# Design review: a minibinder against a bacteriophage head-tail adaptor

The starting design was a 63-residue minibinder that laid its first helix across the helices, strands and loops of a bacteriophage head-tail adaptor from Eubacteriales.

Target sequence: MINKEKIKAKVKKAIKKLPSQAVVKRAYTNDFGEKSDLLELVCELEGLYHESNNQYSQNITLQNKAEVIKGKNIYFLIAYDETAKLIQKDDYIYINGYKYQIKDLGNVNKMDIYMDMRLQEVSYNE

Starting design: SMSEDQLRRLSFAAEVRLIVLEARLERGGRLSEDDWREVREAYRLFPRELAELFREIYRKANQ

The two are predicted to dock like this:
């Protein structure tokens, strides 16, 4: 049997080679189903920011070629843990003063070892 | 083309993927053709940076 905790520890070690701190927030919906500009804090975590506009980066981060994105591809890789479970598609993530929206969670084959989230940059001041 | 910083970050992301593939092989699993494509692409870009992982992957795939 594969020891997920041992593999997760190796993943965390790789992330710590060049880590970034991130804050994840979610759009607020009121009791009437109306979306607000107010964002609720979801979690804070550490991960590996990476980006590429070449075929290799797309292949290594897009399992089974479910989506091919032309142009700049932005990703944030995190270990899968209790904090990562809180994150949902379309949440906002702030990294190094920039704001992004999470477009894919990237839990490859649902192995629950890591998430390599695909991000789209957002033009908001925050 | 990618900057030195972008390549370093990509090599660490590739490291994470290879760690998972190695673990799959260690438990007796197999790598798909897509998995092998990822291994070959990582080897092309980062042969020295990820040398230990490549050796373990190839060794375990031949068991």
């Amino acid at each position: 049997m594969i020891n997920k905790e041992k593999i997760k520890a190796k993943v965390k070690k790789a992330i710590k080679k060049l880590p970034s701190q991130a804050v994840v927030k979610r759009a607020y919906t009121n009791d009437f189903g109306e979306k607000s500009d107010l964002l609720e804090l979801v979690c804070e975590l550490e991960g590996l920011y990476h980006e590429s506009n070449n075929q290799y980066s797309q292949n290594i981060t897009l399992q089974n070629k479910a989506e091919v994105i032309k142009g700049k591809n932005i990703y944030f890789l995190i270990a899968y843990d209790e904090t990562a479970k809180l994150i949902q598609k379309d949440d906002y993530i702030y990294i190094n003063g920039y704001k992004y929206q999470i477009k894919d969670l990237g839990n490859v084959n649902k192995m629950d070892i890591y998430m390599d989230m695909r991000l789209q940059e957002v033009s908001y001041n925050e | 083309s990618m900057s030195e910083d972008q390549l370093r970050r990509l090599s660490f992301a590739a490291e994470v993927r290879l760690i998972v593939l190695e673990a799959r092989l260690e438990r007796g699993g197999r790598l798909s053709e897509d998995d092998w494509r990822e291994v070959r692409e990582a080897y092309r870009l980062f042969p020295r940076e990820l040398a230990e992982l490549f050796r373990e992957i190839y060794r375990k795939a031949n068991q």

All structures here were predicted, and every outcome was computed from them rather than measured.

Along that helix, binder Arg9 hydrogen-bonded to the backbone of target Tyr49, binder Phe12 rested on target Lys17 and Leu18, and binder Glu15 formed a salt bridge with that lysine. Binder Val16 and Val20 met hydrophobic residues around target Tyr114, while binder Arg17 leaned on target Ile60. The second helix made less contact, its Glu41 lying against target Tyr56. All substitutions below were made in the binder.

## Trial 1: Positions 16 and 45

Valine 16 to methionine, with leucine 45 to asparagine, ranked far worse than the start. The variant could not be placed reliably on the target. Binder Val16 had nestled against target Val11, Leu77 and Tyr114, where a longer chain may not have fitted. Binder Leu45 had no consistent target contact, but a polar replacement could have disturbed the fold.

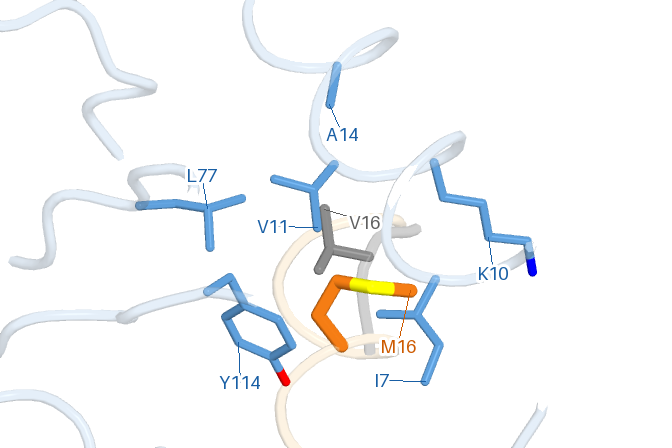
Valine 16 to methionine, with the old side chain gray, the new one orange, and target residues including Val11, Leu77 and Tyr114 blue. Here and below, any dashes link polar atoms that lie close in one sampled model; the discussion ignores those that don't recur across predictions.

## Trial 2: Positions 17 and 37

With arginine 17 to glutamine and arginine 37 to glutamate, predicted affinity fell sharply. Binder Arg37 had sat near the similarly charged target Lys65, so reversing its charge looked favorable, but no dependable binding mode emerged. Losing binder Arg17, which lay against target Ile60, may have outweighed any benefit.

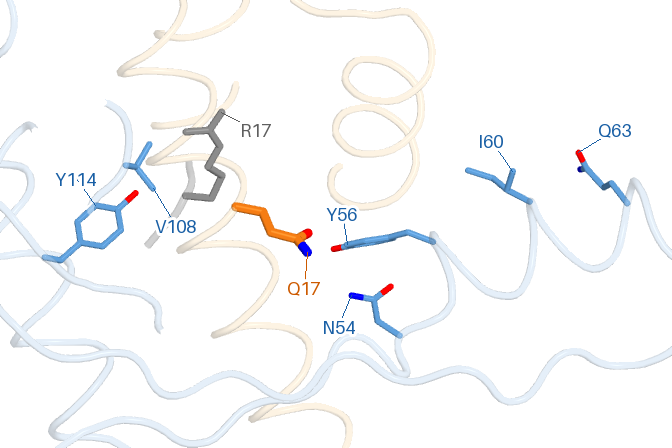
Arginine 17 to glutamine, shown with target Tyr56, Ile60 and Tyr114.

## Trial 3: Positions 9 and 10

Arginine 9 to proline and leucine 10 to phenylalanine made predicted binding much weaker, and the binder's placement became uncertain. Proline could not reproduce arginine's hydrogen bond to target Tyr49 and probably strained the helix. Binder Leu10 had only grazed target His50 and Ser57, and the effect of enlarging it could not be separated.

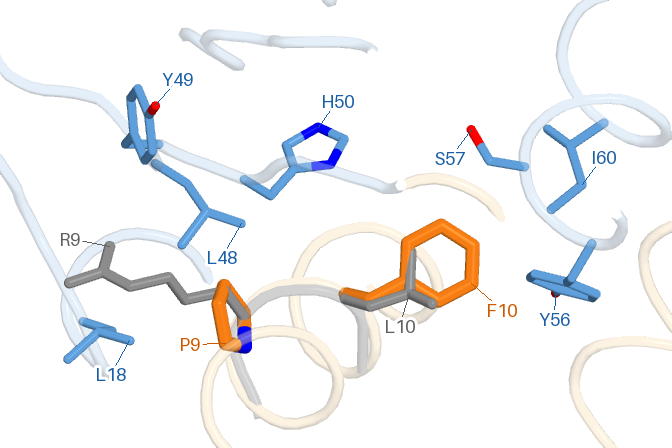
Arginine 9 to proline and leucine 10 to phenylalanine, with target Leu18, Tyr49, His50 and Ser57.

## Trial 4: Positions 15 and 19

Glutamate 15 to isoleucine, paired with isoleucine 19 to tyrosine, decreased predicted affinity greatly. The first substitution removed the charge that paired with target Lys17, and the second put a broad ring where isoleucine had met target Lys10. Either could have hurt, and the modelled complex was too uncertain to show which.

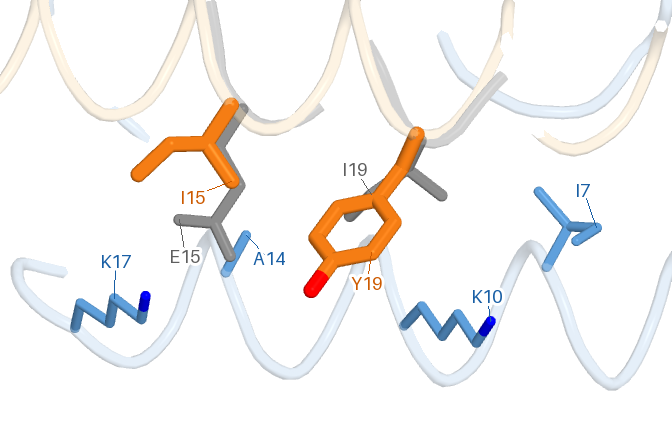
Isoleucine 19 to tyrosine and glutamate 15 to isoleucine, overlaid on the earlier pose beside target Lys10 and Lys17.

## Trial 5: Positions 2 and 35

The variant carrying methionine 2 to leucine and aspartate 35 to glutamate ranked far worse. It had no well-defined position on the target. Binder Met2, in a loop, had touched target Ser52, and binder Asp35 had only brushed target Gln63. These modest contacts did not explain so large a loss.

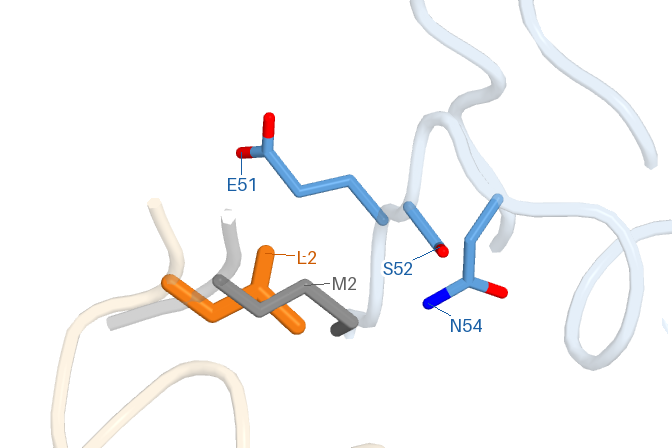
Methionine 2 to leucine, overlaid on the earlier pose near target Glu51, Ser52 and Asn54.

## Trial 6: Positions 12 and 46

After phenylalanine 12 to tyrosine and phenylalanine 46 to serine, predicted affinity fell. Binder Tyr12 stayed against target Lys17 and Leu18 and added Leu48. The binder also shifted, its Glu38 meeting target Val108 and hydrogen-bonding to target Tyr114. These gains left the decline unexplained, although binder Phe46, without a regular target contact, may have supported the fold.

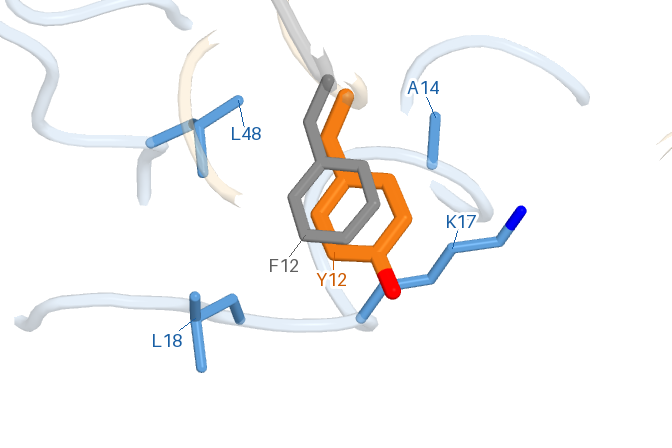
Phenylalanine 12 to tyrosine among target Ala14, Lys17, Leu18 and Leu48.

## Trial 7: Positions 15 and 16

Glutamate 15 to phenylalanine and valine 16 to isoleucine left predicted binding far weaker, with no trustworthy placement. Phenylalanine could not form the salt bridge to target Lys17, and isoleucine may have crowded target Val11, Leu77 and Tyr114. Both binder positions had now changed twice with poor results, though neither on its own.

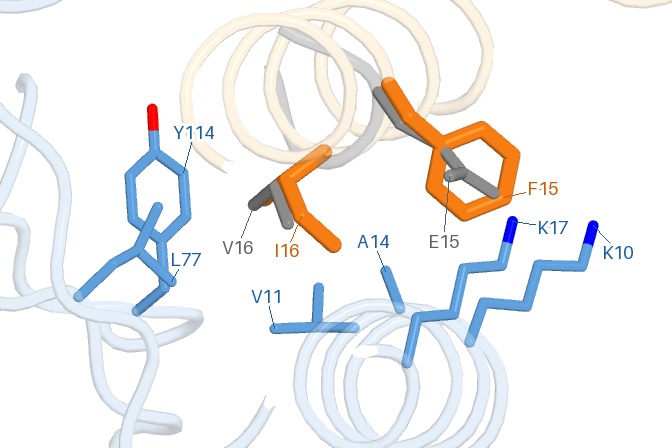
Valine 16 to isoleucine and glutamate 15 to phenylalanine, overlaid on the earlier pose with target Val11, Lys17, Leu77 and Tyr114.

## Trial 8: Position 9

Arginine 9 to leucine alone decreased predicted affinity steeply, and the binder no longer settled into a clear pose. Arginine had stretched along target Leu18 and His50 and hydrogen-bonded to the Tyr49 backbone. Leucine offered only a shorter nonpolar surface, suggesting that this site needed arginine's reach, its polar tip, or both.

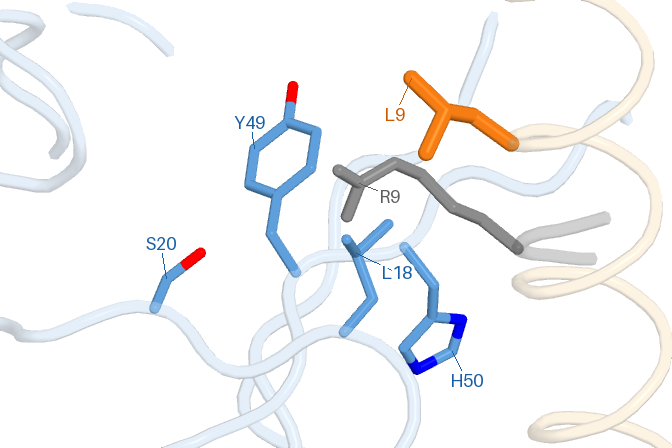
Arginine 9 to leucine beside target Leu18, Ser20, Tyr49 and His50.

## Trial 9: Positions 9 and 10

Arginine 9 to tyrosine, together with leucine 10 to isoleucine, ranked far worse. No reliable complex was obtained. Tyrosine could donate a hydrogen bond, but its rigid, uncharged side chain probably could not follow arginine's path to target Tyr49. The branched isoleucine might also have weakened the binder's helix.

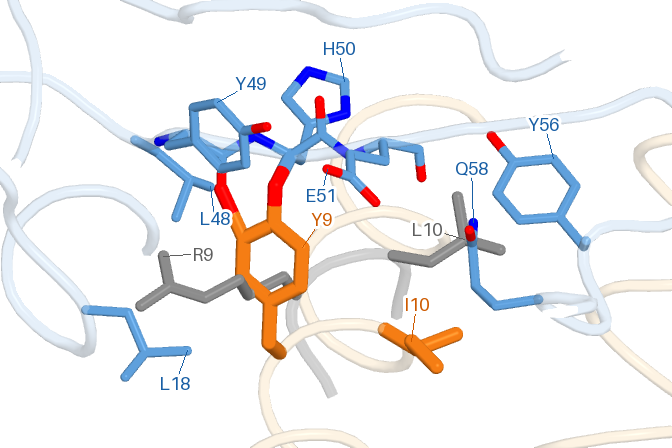
Arginine 9 to tyrosine and leucine 10 to isoleucine, with target Leu18, Leu48, Tyr49 and His50.

## Trial 10: Position 17

On its own, arginine 17 to glutamine made predicted binding much weaker. The binder's orientation became uncertain, so this substitution was sufficient to account for the result of trial 2. Arginine had rested on target Ile60, and the shorter, neutral glutamine apparently lacked the length or charge needed there.

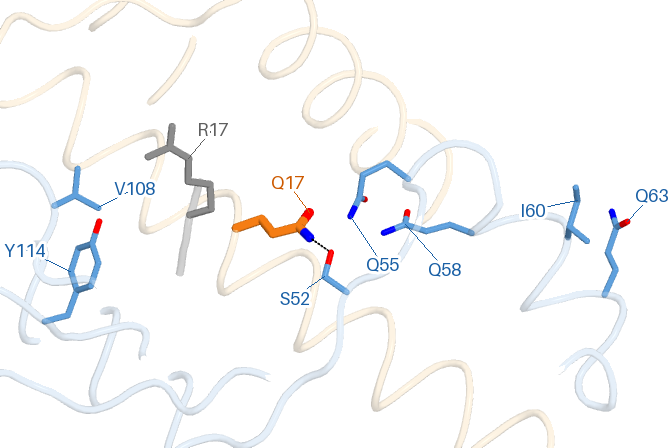
Arginine 17 to glutamine, with target Ile60, Gln63, Val108 and Tyr114.

## Trial 11: Position 38

With glutamate 38 to methionine, predicted affinity rose. On the binder's second helix, glutamate had only skimmed target Asn59, Ile60 and Gln63, whereas methionine settled against Asn59 and Ile60. A flexible nonpolar chain probably suited the isoleucine better than a carboxylate had. This became the best design so far, and Met38 was carried forward.

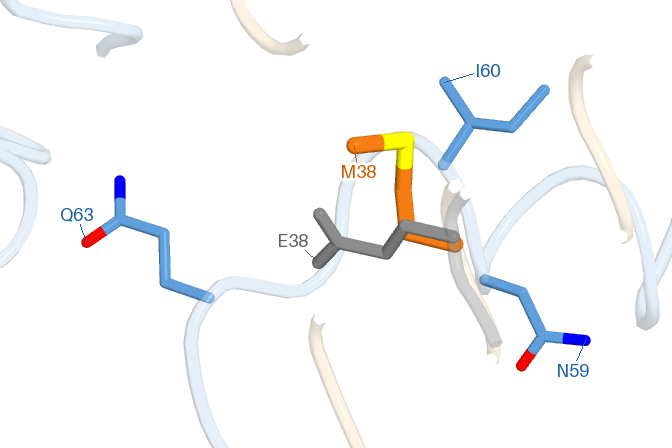
Glutamate 38 to methionine beside target Asn59, Ile60 and Gln63.

## Trial 12: Positions 6 and 17

Glutamine 6 to alanine and arginine 17 to phenylalanine ranked far worse than the best design so far. In that design, binder Gln6 hydrogen-bonded to target Glu51. Binder Arg17 formed a salt bridge with target Asp116 and hydrogen bonds to target Tyr114 and the backbone of Ile60 and Thr61. Neither new side chain could make such bonds, which probably explained why the variant found no convincing pose.

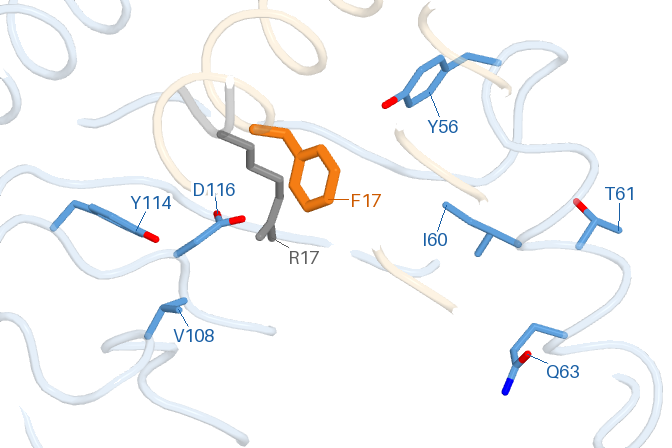
Arginine 17 to phenylalanine, with target Ile60, Thr61, Tyr114 and Asp116.

## Trial 13: Positions 19 and 37

Isoleucine 19 to tryptophan and arginine 37 to serine decreased predicted affinity. Tryptophan lay against target Lys10 as isoleucine had, gaining no partner for its bulk. Binder Ser37 lost arginine's faint contact with target Asn59, while binder Ala23 gained one with target Ile2. These small differences gave no clear cause.

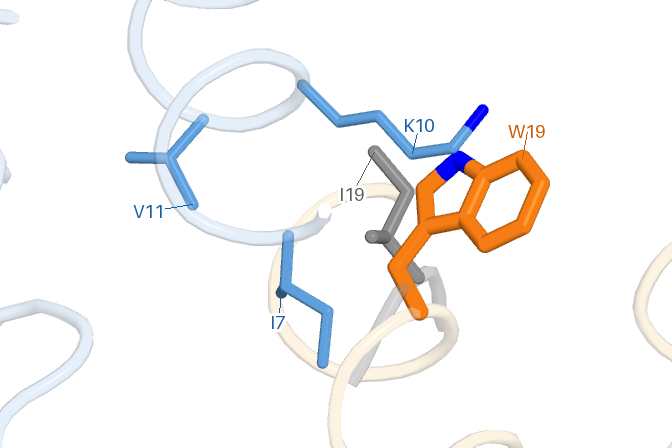
Isoleucine 19 to tryptophan near target Ile7, Lys10 and Val11.

## Trial 14: Positions 6 and 17

When glutamine 6 to glutamate accompanied arginine 17 to glutamine, predicted affinity fell a long way. Binder Glu6 put a negative charge beside target Glu51, replacing a hydrogen bond with likely repulsion. Binder Gln17 kept only the bond to the backbone of target Ile60, losing the rest of arginine's network, including target Asp116. Binder Met2 also parted from target Ser52.

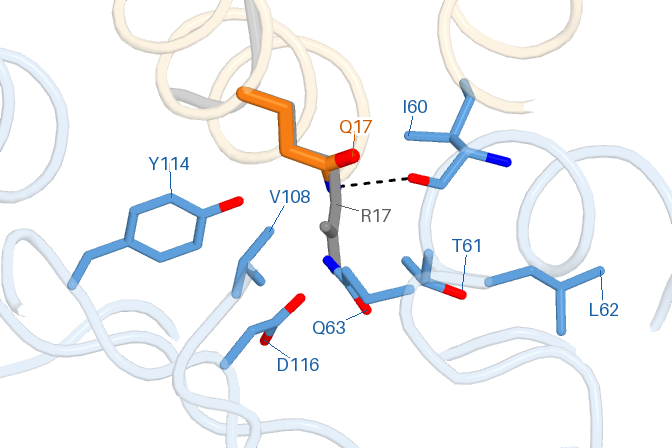
Arginine 17 to glutamine among target Ile60, Thr61, Tyr114 and Asp116.

## Trial 15: Positions 2 and 5

Methionine 2 to arginine and aspartate 5 to alanine gave much weaker predicted binding. Binder Arg2 lost methionine's contacts with target Ser52 and Asn54, and binder Ala5 lost a glancing one with target Leu18. Further away, binder Arg9 lost its hydrogen bond to target Tyr49 and binder Glu41 left target Tyr56, suggesting a wider loosening.

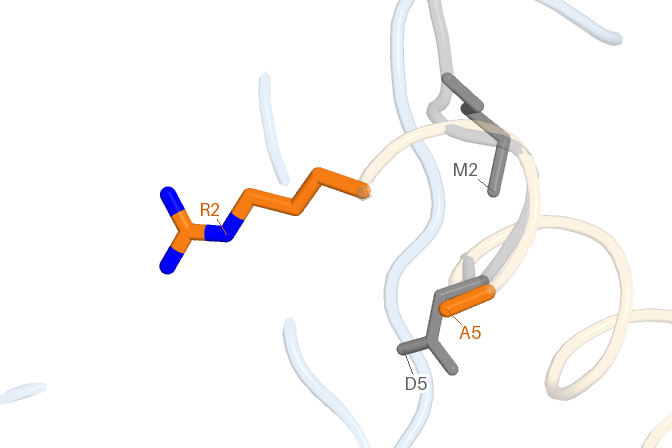
Methionine 2 to arginine and aspartate 5 to alanine, with the old binder overlaid on the new pose and no target residue near enough to draw.

## Trial 16: Positions 27 and 45

Arginine 27 to alanine, with leucine 45 to valine, increased predicted affinity. Binder Ala27 sat against target Met1 and Ile2, where arginine had only brushed Ile2. Binder Val45 engaged target Tyr56 and Ile60, where leucine had scarcely reached Ile60. Binder Phe46 also met that isoleucine, while binder Glu41 lost target Tyr56. Smaller side chains may have allowed a closer fit, though neither could be credited alone. Both were carried forward.

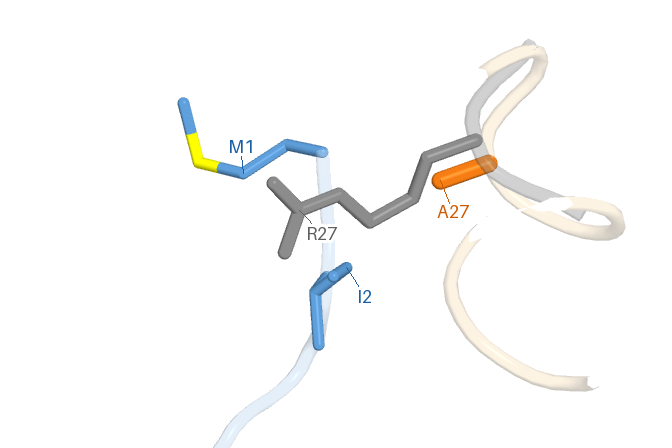
Arginine 27 to alanine beside target Met1 and Ile2.

## Trial 17: Positions 12 and 45

Phenylalanine 12 to isoleucine and the reversion of valine 45 to leucine ranked better than the best design so far. Binder Ile12 kept target Lys17, Leu18 and Leu48 and added Ala14, perhaps fitting the target helix more snugly than a flat ring. Binder Leu45 again only grazed target Ile60, which lost binder Phe46 but gained binder Ala14 and Glu41. Both substitutions were kept, their separate effects unresolved.

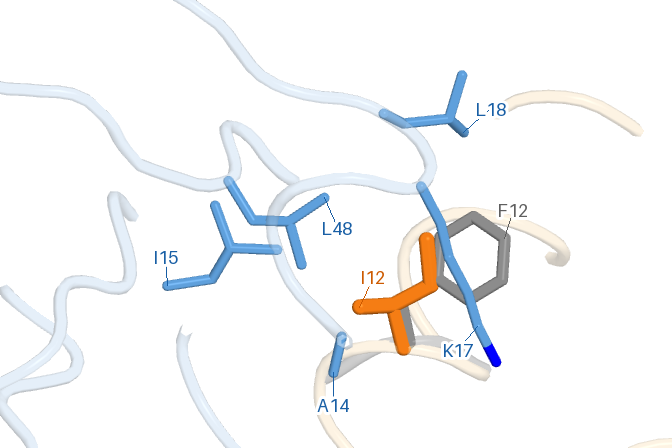
Phenylalanine 12 to isoleucine among target Ala14, Lys17, Leu18 and Leu48.

## The final design and what the predictions favored

Final design: SMSEDQLRRLSIAAEVRLIVLEARLEAGGRLSEDDWRMVREAYRLFPRELAELFREIYRKANQ

The design from trial 17 was the best overall and ranked far better than the start, with a confidently predicted interface. It carried phenylalanine 12 to isoleucine, arginine 27 to alanine and glutamate 38 to methionine.

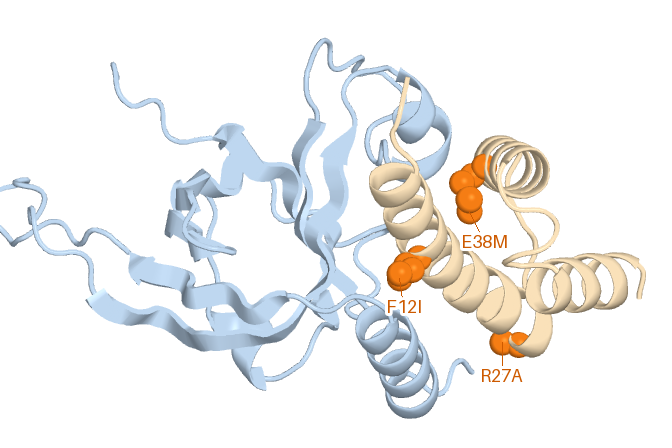
The final complex, with the target pale blue, the binder pale orange and the side chains that differ from the start as orange spheres.

The predictions favored a first helix anchored by two arginines, each supported by a single substitution. Binder Arg9 reached the backbone of target Tyr49, and binder Arg17 bonded to target Asp116 and the Ile60 backbone. Around them, the best design used aliphatic side chains: binder Ile12 against target Leu18 and Leu48, binder Val16 and Val20 around target Tyr114, and binder Ile19 along target Lys10. On the second helix, methionine at position 38, against target Ile60, was the only gain isolated to one substitution.

Paired substitutions gave more tentative support to keeping binder Met2, a neutral Gln6 near target Glu51, an acidic residue at binder position 15 for target Lys17, and a small one at binder position 27. They also cautioned against extra bulk at binder positions 16 and 19. Above all, the predictions argued against replacing binder Arg9 or Arg17, since every variant lacking either ranked far worse.